The target is a lipocalin-like domain-containing protein from the bacterial family Weeksellaceae, and the sequence used may be a single domain of it. The site is a largely nonpolar stretch of beta strands bordered by loops, and the binder is a 67-residue minibinder with two helices.

Target sequence: MKKLLLAALIGLNAMSCTDRNKDDYNPQLPPITQTGAWTFGCKINGEVMIPQDATQQGPPGGGPLKGLVFGDAIDSRAIVAIDARHGRGGIIIKIPNEIMGKVGTFNFEEIYGGFSVHNENKLYMGAEKNNRFYDSMKDSGRITFTRNDSIVAGTFYCTLRNKDNPNDIIEVTEGRFDLKTKKY

Starting binder: SPFNEVSFKGMTGRQKFVVQASLLILEFEIKELSKELGRPVPDEEVRKMIKEAVKEGIETADAYDAQ

Predicted structure:
């Protein structure tokens, strides 16, 4: 393994340099639709993030996080999107019971970091970018549902703050999703 | 709830993200299991599941860092 990794690093000039199309990764935001297309996208500080699985080399049977997951229970929903392959970040959106089934625009709420009981009934966003975690703030953004039934579709934007460094802010913009309530 | 006992102190931002996502998914799975059983999953069993989900979440996040 170590010798293979060193050969891969040294061989990057010989093998990987000939495949420059991987270095030209330029994803586009998916269209805004409401058909259950199983799409998600946004910009994090202006950079497009499209969720992608880690699993070109995924761990065997271990259950690594897929690039796009939609959790659907009787009292809440969650969207988890992460670019596990190109490192462009990740988004969590928690949708509380009182918003389930509703169409319209709702404000993201401030959370007290991480998973906790006082966040249980809140509409919130968490984000990862550059190995830092960011949380939605009071009145920092909105989510709009155009469908919120068997299809869950809409748009969003939010300004998020790193709890460990309150001056560290990111902007999530041009968010869109078009998901189904059951596993696709 | 045993989920309130989880500490994220000392985790990197990616570890926090993956662990939080894993715990949200686990919470949904426990709700489904409780419905299937017709009773709550005992807290001791939930704590075991949480410990494993946190461990797997950290390992998954670290694998992303290694890319």
């Amino acid at each position: 393994m170590k010798k293979l990794l060193l050969a891969a690093l040294i061989g990057l000039n010989a093998m990987s340099c000939t495949d420059r199309n991987k270095d030209d990764y330029n994803p586009q935001l998916p269209p805004i639709t409401q058909t259950g297309a199983w799409t998600f996208g946004c910009k994090i500080n202006g950079e497009v993030m499209i969720p992608q699985d880690a699993t070109q080399q995924g761990p065997p049977g271990g259950g690594p996080l897929k690039g796009l997951v939609f959790g659907d229970a009787i009292d809440s929903r969650a969207i988890v999107a992460i670019d596990a392959r190109h490192g462009r970040g990740g988004i969590i959106i928690k949708i509380p019971n009182e918003i389930m089934g509703k169409v319209g625009t709702f404000n993201f709420e401030e959370i007290y970091g991480g998973f906790s009981v006082h966040n249980e009934n809140k509409l919130y966003m968490g984000a990862e970018k550059n190995n830092r975690f960011y949380d939605s703030m009071k009145d920092s953004g909105r989510i709009t549902f155009t469908r919120n039934d068997s299809i869950v579709a809409g748009t969003f934007y939010c300004t998020l703050r790193n709890k460990d460094n309150p001056n560290d802010i990111i902007e999530v913009t041009e968010g869109r999703f078009d998901l189904k309530t059951k596993k696709y | 709830s045993p989920f309130n006992e989880v500490s994220f102190k000392g985790m990197t931002g990616r570890q926090k993200f993956v662990v939080q996502a894993s715990l949200l998914i686990l919470e949904f799975e426990i709700k489904e299991l409780s419905k299937e059983l017709g009773r709550p999953v005992p807290d001791e069993e939930v704590r075991k599941m949480i410990k494993e989900a946190v461990k797997e979440g950290i390992e998954t996040a670290d694998a992303y860092d290694a890319q």

All structures, gains, losses and ties described here are computed rather than measured. Each candidate edits the baseline, the best binder up to that point.

## Phe28→Tyr

Binder Phe28, in helix 1, rests against target Gly71, Ala73, Ser76, Arg77 and Ala78. What does Phe28→Tyr do?

Result: It is predicted to impair binding severely, and the binder has no reliable placement. The added hydroxyl may lack room or a hydrogen-bond partner.

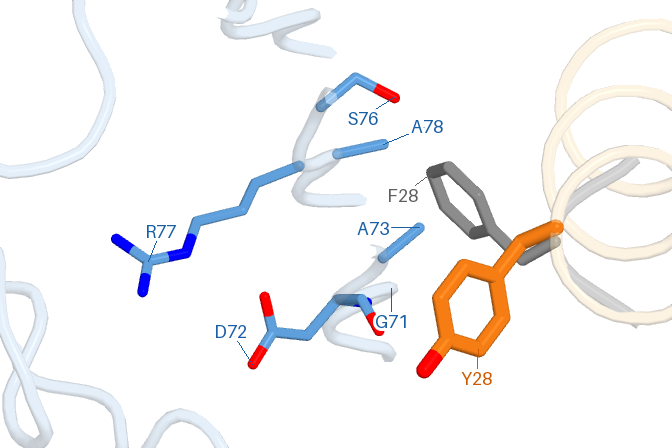
Phe28→Tyr, with the old side chain in gray, the new one in orange, and target residues including Gly71, Ala73 and Ala78 in blue. Only one of the repeated predictions is pictured each time, with dashes for its possible hydrogen bonds; a bond that most other predictions lack is treated as absent in the text.

## Arg14→His

In helix 1, Arg14 packs against target Glu128 and forms a salt bridge with it, while its backbone hydrogen-bonds to target Asn131. How does Arg14→His compare?

Result: It scores far below the baseline. The binder shifts, keeping Asn131 but losing Glu128, probably because histidine is shorter and mostly uncharged.

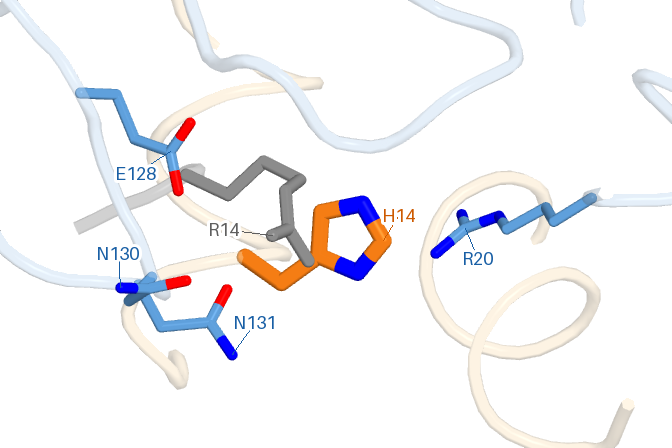
Arg14→His beside target Glu128 and Asn131.

## Lys31→Arg

Lys31 of helix 1 makes a salt bridge with target Asp75. What follows from Lys31→Arg, which keeps the charge?

Result: The calculation strongly disfavors it and yields no dependable pose. Arginine's broader tip may fit poorly despite its matching charge.

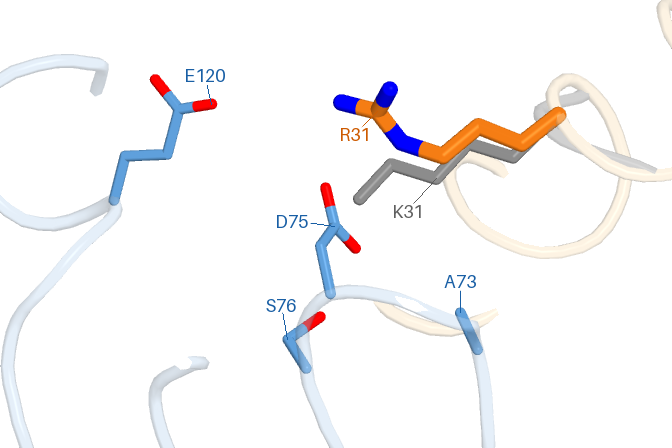
Lys31→Arg near target Ala73, Asp75 and Ser76.

## Glu56→Leu

Glu56, in helix 2, only grazes target Gly62. Does Glu56→Leu matter?

Result: It is expected to reduce affinity sharply. Leucine brushes target Gly63, the binder moves, and its Ala21 leaves target Val80. The faint contacts at position 56 do not explain so large a loss.

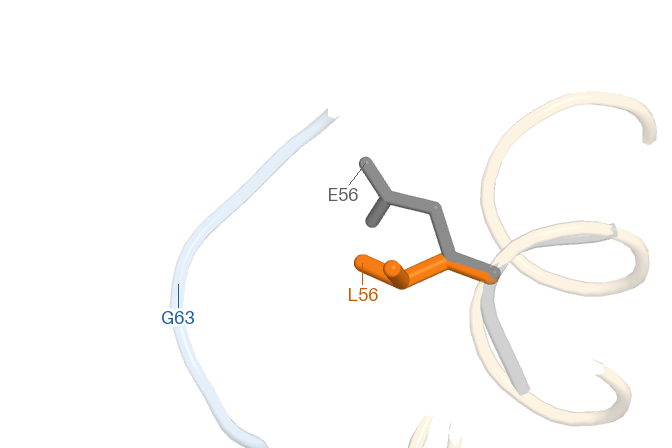
Glu56→Leu next to target Gly63.

## Ala21→Asn and Thr60→Val

Ala21 in helix 1 sits against target Val80, while Thr60 in helix 2 has no lasting target contact. How do Ala21→Asn and Thr60→Val fare together?

Result: The pair is predicted to destabilize the complex greatly, leaving its arrangement uncertain. Polar asparagine may suit Val80 poorly, but neither edit can be blamed alone.

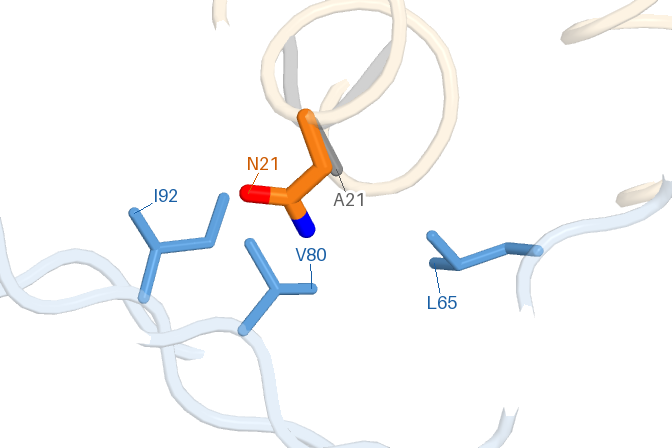
Ala21→Asn with target Leu65, Val80 and Ile92.

## Ala21→Val

What if Ala21→Val offers target Val80 a larger nonpolar neighbor than alanine's methyl group?

Result: This candidate scores far below the baseline and cannot be placed with confidence. The space may be too tight for a branched side chain.

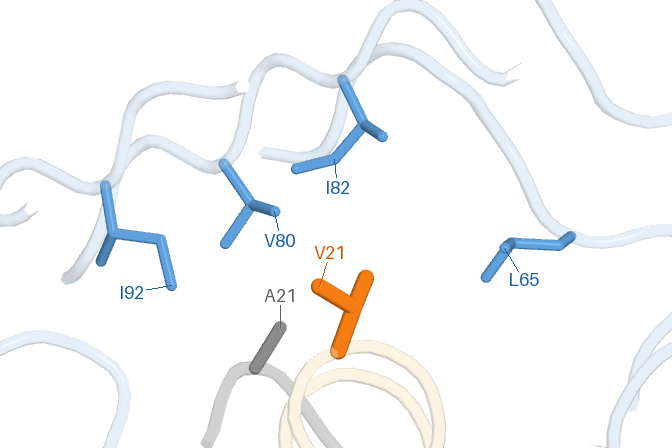
Ala21→Val among target Val80, Ile82 and Ile92.

## Leu24→Ile

Leu24 of helix 1 leans on target Lys94. What comes of Leu24→Ile, which moves the branch nearer the backbone?

Result: It is predicted to improve binding and joins the baseline. Ile24 meets target Val117. Binder Phe28 gains target Lys94, and binder Thr60 and Tyr64 pack against target Leu65, though Tyr64 loses target Ala54. The new shape may seat both helices better.

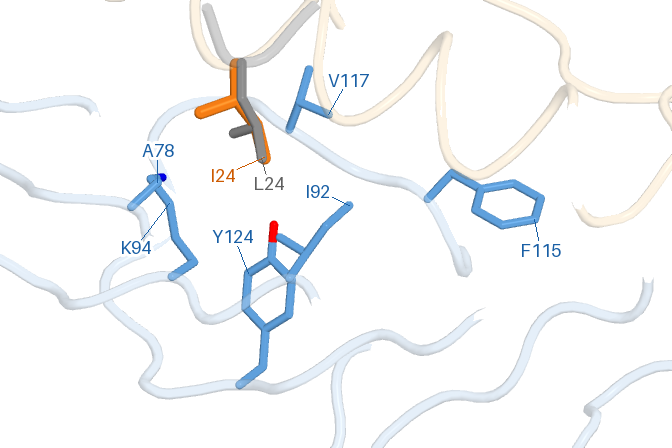
Leu24→Ile near target Ile92, Lys94 and Val117.

## Phe28→Met

Binder Phe28 now touches target Lys94 as well as its original patch around Ala73. How does Phe28→Met score?

Result: It scores level with the baseline, so phenylalanine stays. Methionine reaches the same target residues, suggesting that a flexible nonpolar chain can stand in for the ring.

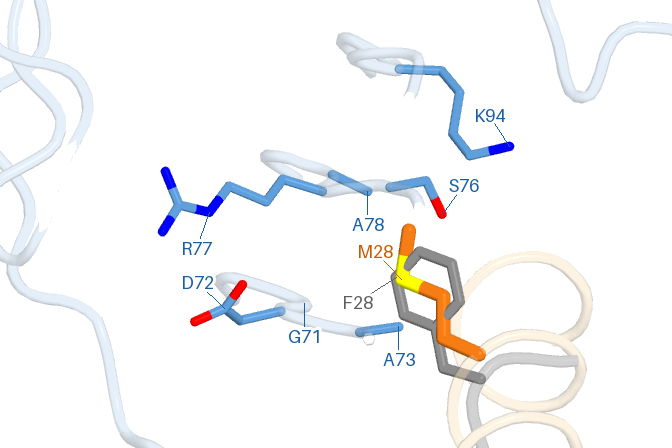
Phe28→Met with target Gly71, Ala73, Ala78 and Lys94.

## Phe17→His

Phe17 of helix 1 nestles among target Val80, Ile82, Gly90, Ile91, Ile92, Glu128 and Phe133. What is the effect of Phe17→His?

Result: The edit is expected to reduce affinity steeply, and no clear pose emerges. A smaller, polar ring probably matches this greasy pocket badly.

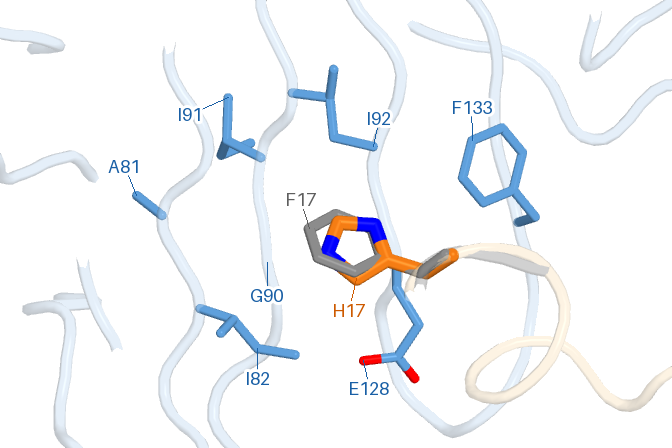
Phe17→His amid target Ile82, Ile92 and Phe133.

## Gly13→Phe

At the start of helix 1, Gly13 shares a backbone-to-backbone hydrogen bond with target Asn131. What happens when Gly13→Phe adds a side chain?

Result: The calculation heavily disfavors it. The ring contacts target Glu128, Asn131, Arg132 and Phe133, but the binder shifts and the backbone bond disappears, as does binder Thr12's bond to Asn131. Glycine likely permits a close approach that a ring blocks.

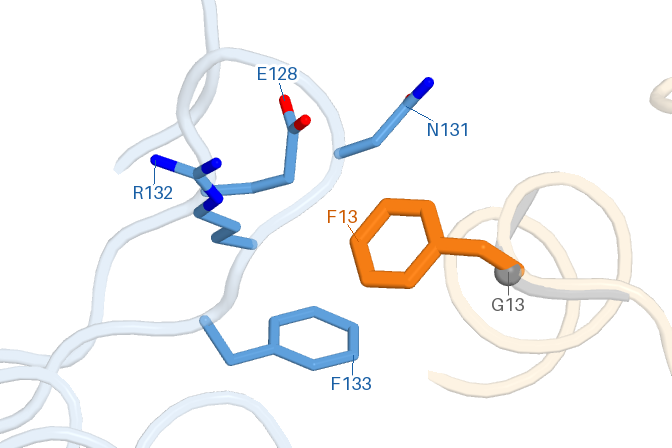
Gly13→Phe beside target Glu128, Asn131, Arg132 and Phe133.

## Gly13→Tyr

How does Gly13→Tyr behave at the same backbone contact with target Asn131?

Result: It too scores far below the baseline. Tyrosine lies against Asn131 in a displaced pose, and the same hydrogen bonds are lost, again suggesting crowding.

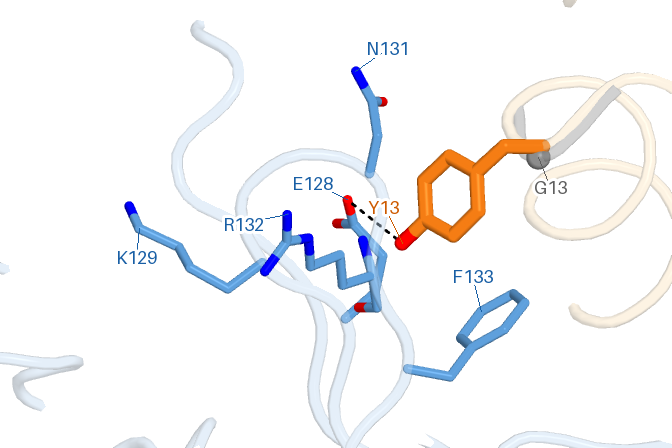
Gly13→Tyr near target Glu128, Asn131 and Phe133.

## Ala53→Thr and Tyr64→Leu

In helix 2, Ala53 makes no consistent target contact, while Tyr64 touches target Leu65, Ile82 and Ala84. What do Ala53→Thr and Tyr64→Leu do together?

Result: They are predicted to stabilize the complex, and both are carried forward. Thr53 still has no steady partner, and Leu64 keeps only target Ala84. The contacts do not account for the gain, which cannot be assigned to either edit.

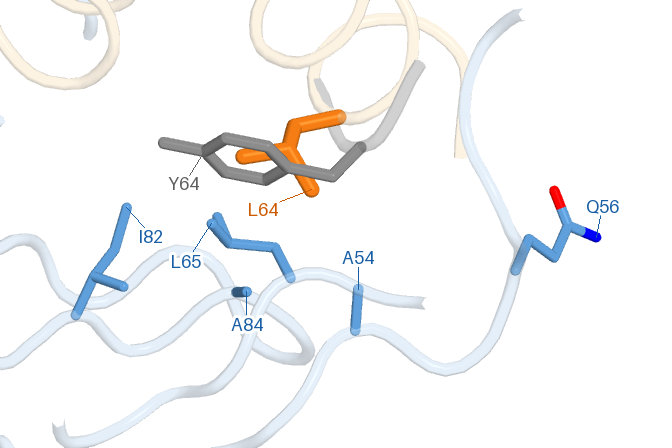
Tyr64→Leu with target Leu65, Ile82 and Ala84.

## Ile24→Arg

In this baseline, binder Ile24 lightly touches target Ala78 and Ile92. What does Ile24→Arg bring?

Result: It is predicted to impair binding greatly, with no trustworthy pose. A long, positive side chain probably sits badly near these nonpolar residues and target Lys94.

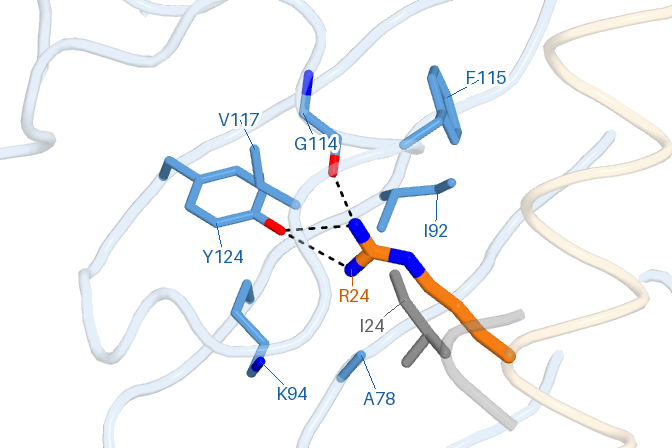
Ile24→Arg among target Ala78, Ile92 and Lys94.

## Glu27→Arg

Glu27 of helix 1 lies close to another negative residue, target Glu120. What happens when Glu27→Arg reverses its charge?

Result: The candidate scores below the baseline. Arg27 forms a salt bridge with Glu120 but also approaches target Lys94, and that repulsion may outweigh the new pairing.

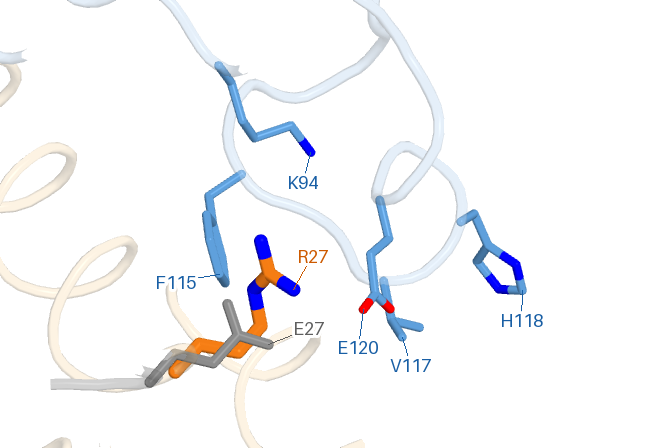
Glu27→Arg near target Lys94 and Glu120.

## Phe8→Leu

Phe8, in the binder's opening loop, now just skims target Phe115. Does Phe8→Leu make a difference?

Result: Predicted binding is essentially unchanged, and Phe8 is kept. Leucine makes the same glancing contact, so the ring seems to add little.

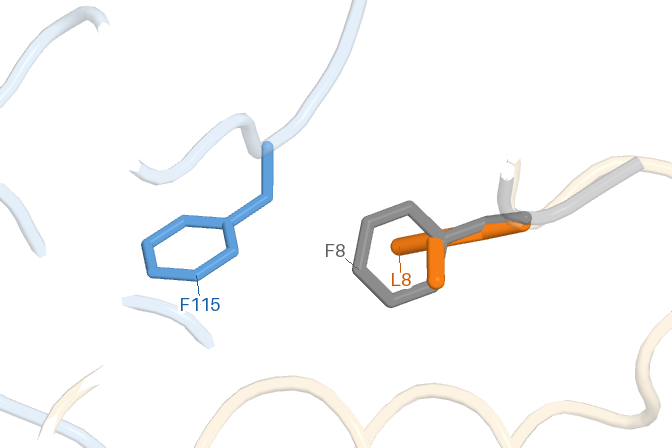
Phe8→Leu next to target Phe115.

## Phe17→Val

Binder Phe17 fills the pocket around target Val80, Ile82 and Ile92. How does the smaller, still nonpolar Phe17→Val fare?

Result: It is predicted to destabilize the complex badly. Valine retains only target Glu128 and Phe133, and the shifted binder loses its Thr12 and Gly13 backbone-to-backbone or other hydrogen bonds to target Asn131. The pocket apparently needs bulk as well as nonpolar character.

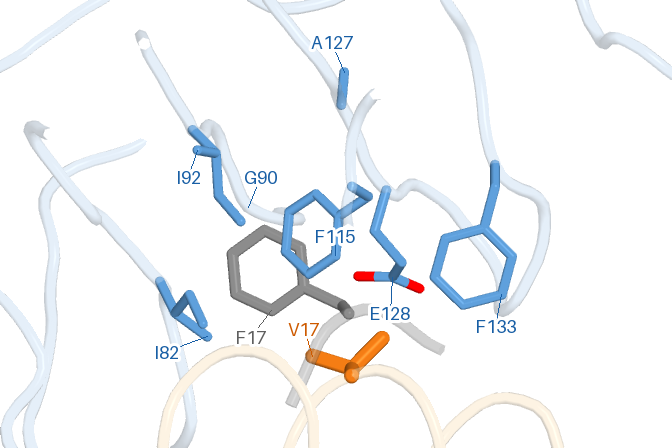
Phe17→Val with target Ile92, Glu128 and Phe133.

## Lys35→Glu

Lys35, late in helix 1, has no stable partner on the target. What comes of Lys35→Glu?

Result: It is expected to enhance affinity and enters the baseline. Glu35 has no steady contact either, but binder Ile24 gains target Val80 and Ile92. Binder Glu27 picks up target Ala73, while binder Phe28 leaves target Ala73, Ser76 and Arg77. Any benefit is presumably indirect, perhaps through longer-range electrostatics.

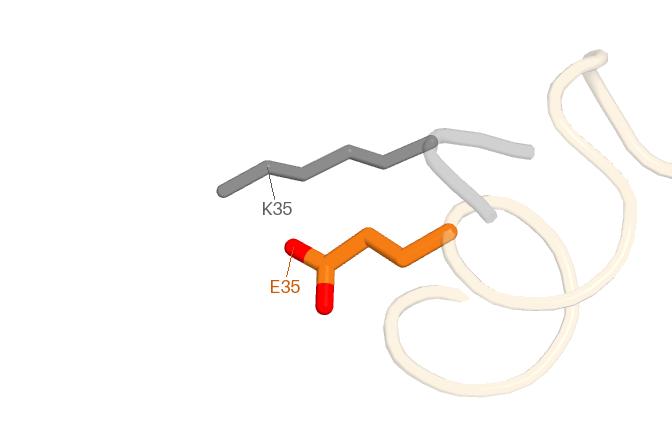
Lys35→Glu, with no target residue near enough to draw.

## Ala21→Glu

Binder Ala21 still rests on target Val80. What if Ala21→Glu puts a charge there?

Result: The calculation strongly disfavors it. The binder adopts a different pose, with Glu21 against target Val69. As with the other replacements here, the side chain may simply be too large.

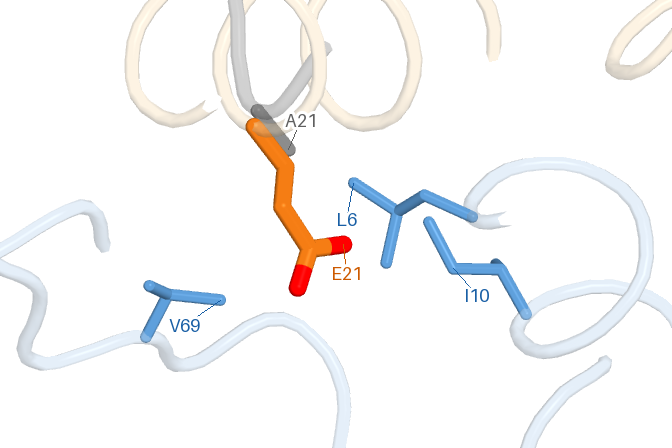
Ala21→Glu near target Leu6, Ile10 and Val69.

## What this target wants

The best design overall carries Leu24→Ile, Lys35→Glu, Ala53→Thr and Tyr64→Leu. It scores far above the start, and its interface is predicted with confidence.

Final binder: SPFNEVSFKGMTGRQKFVVQASLIILEFEIKELSEELGRPVPDEEVRKMIKETVKEGIETADALDAQ

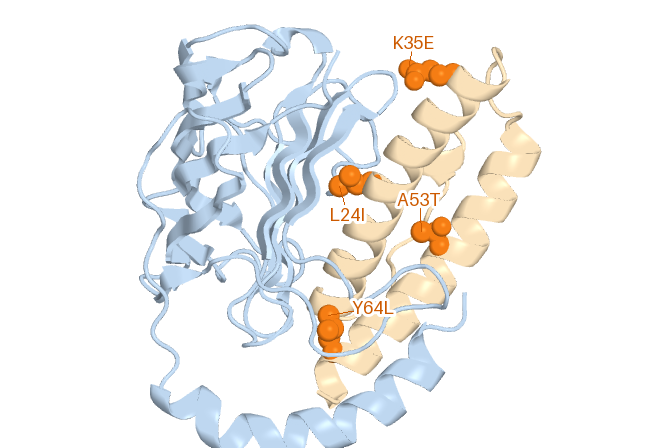
The whole final complex, with the target pale blue, the binder pale orange, and side chains that differ from the start as orange spheres.

The predictions favor an interface carried mainly by helix 1. At its center, the binder needs a large nonpolar ring at position 17 for the pocket around target Ile82 and Ile92, a small alanine at 21 against target Val80, and isoleucine at 24. Position 28 accepts phenylalanine or methionine. At the start of the helix, Gly13 lets the backbone meet target Asn131, and Arg14 pairs with target Glu128.

Toward the edges, the calculation prefers glutamate to arginine at binder position 27, lysine to arginine at 31, glutamate to lysine at 35, and glutamate to leucine at 56. Thr53 and Leu64 are favored as a pair, and position 8 tolerates leucine.

The predictions argue against rings at 13, histidine at 14, smaller or polar residues at 17, extra bulk at 21, arginine at 24 and tyrosine at 28. A new contact or salt bridge is not enough for a predicted gain if it displaces the helix or brings like charges together.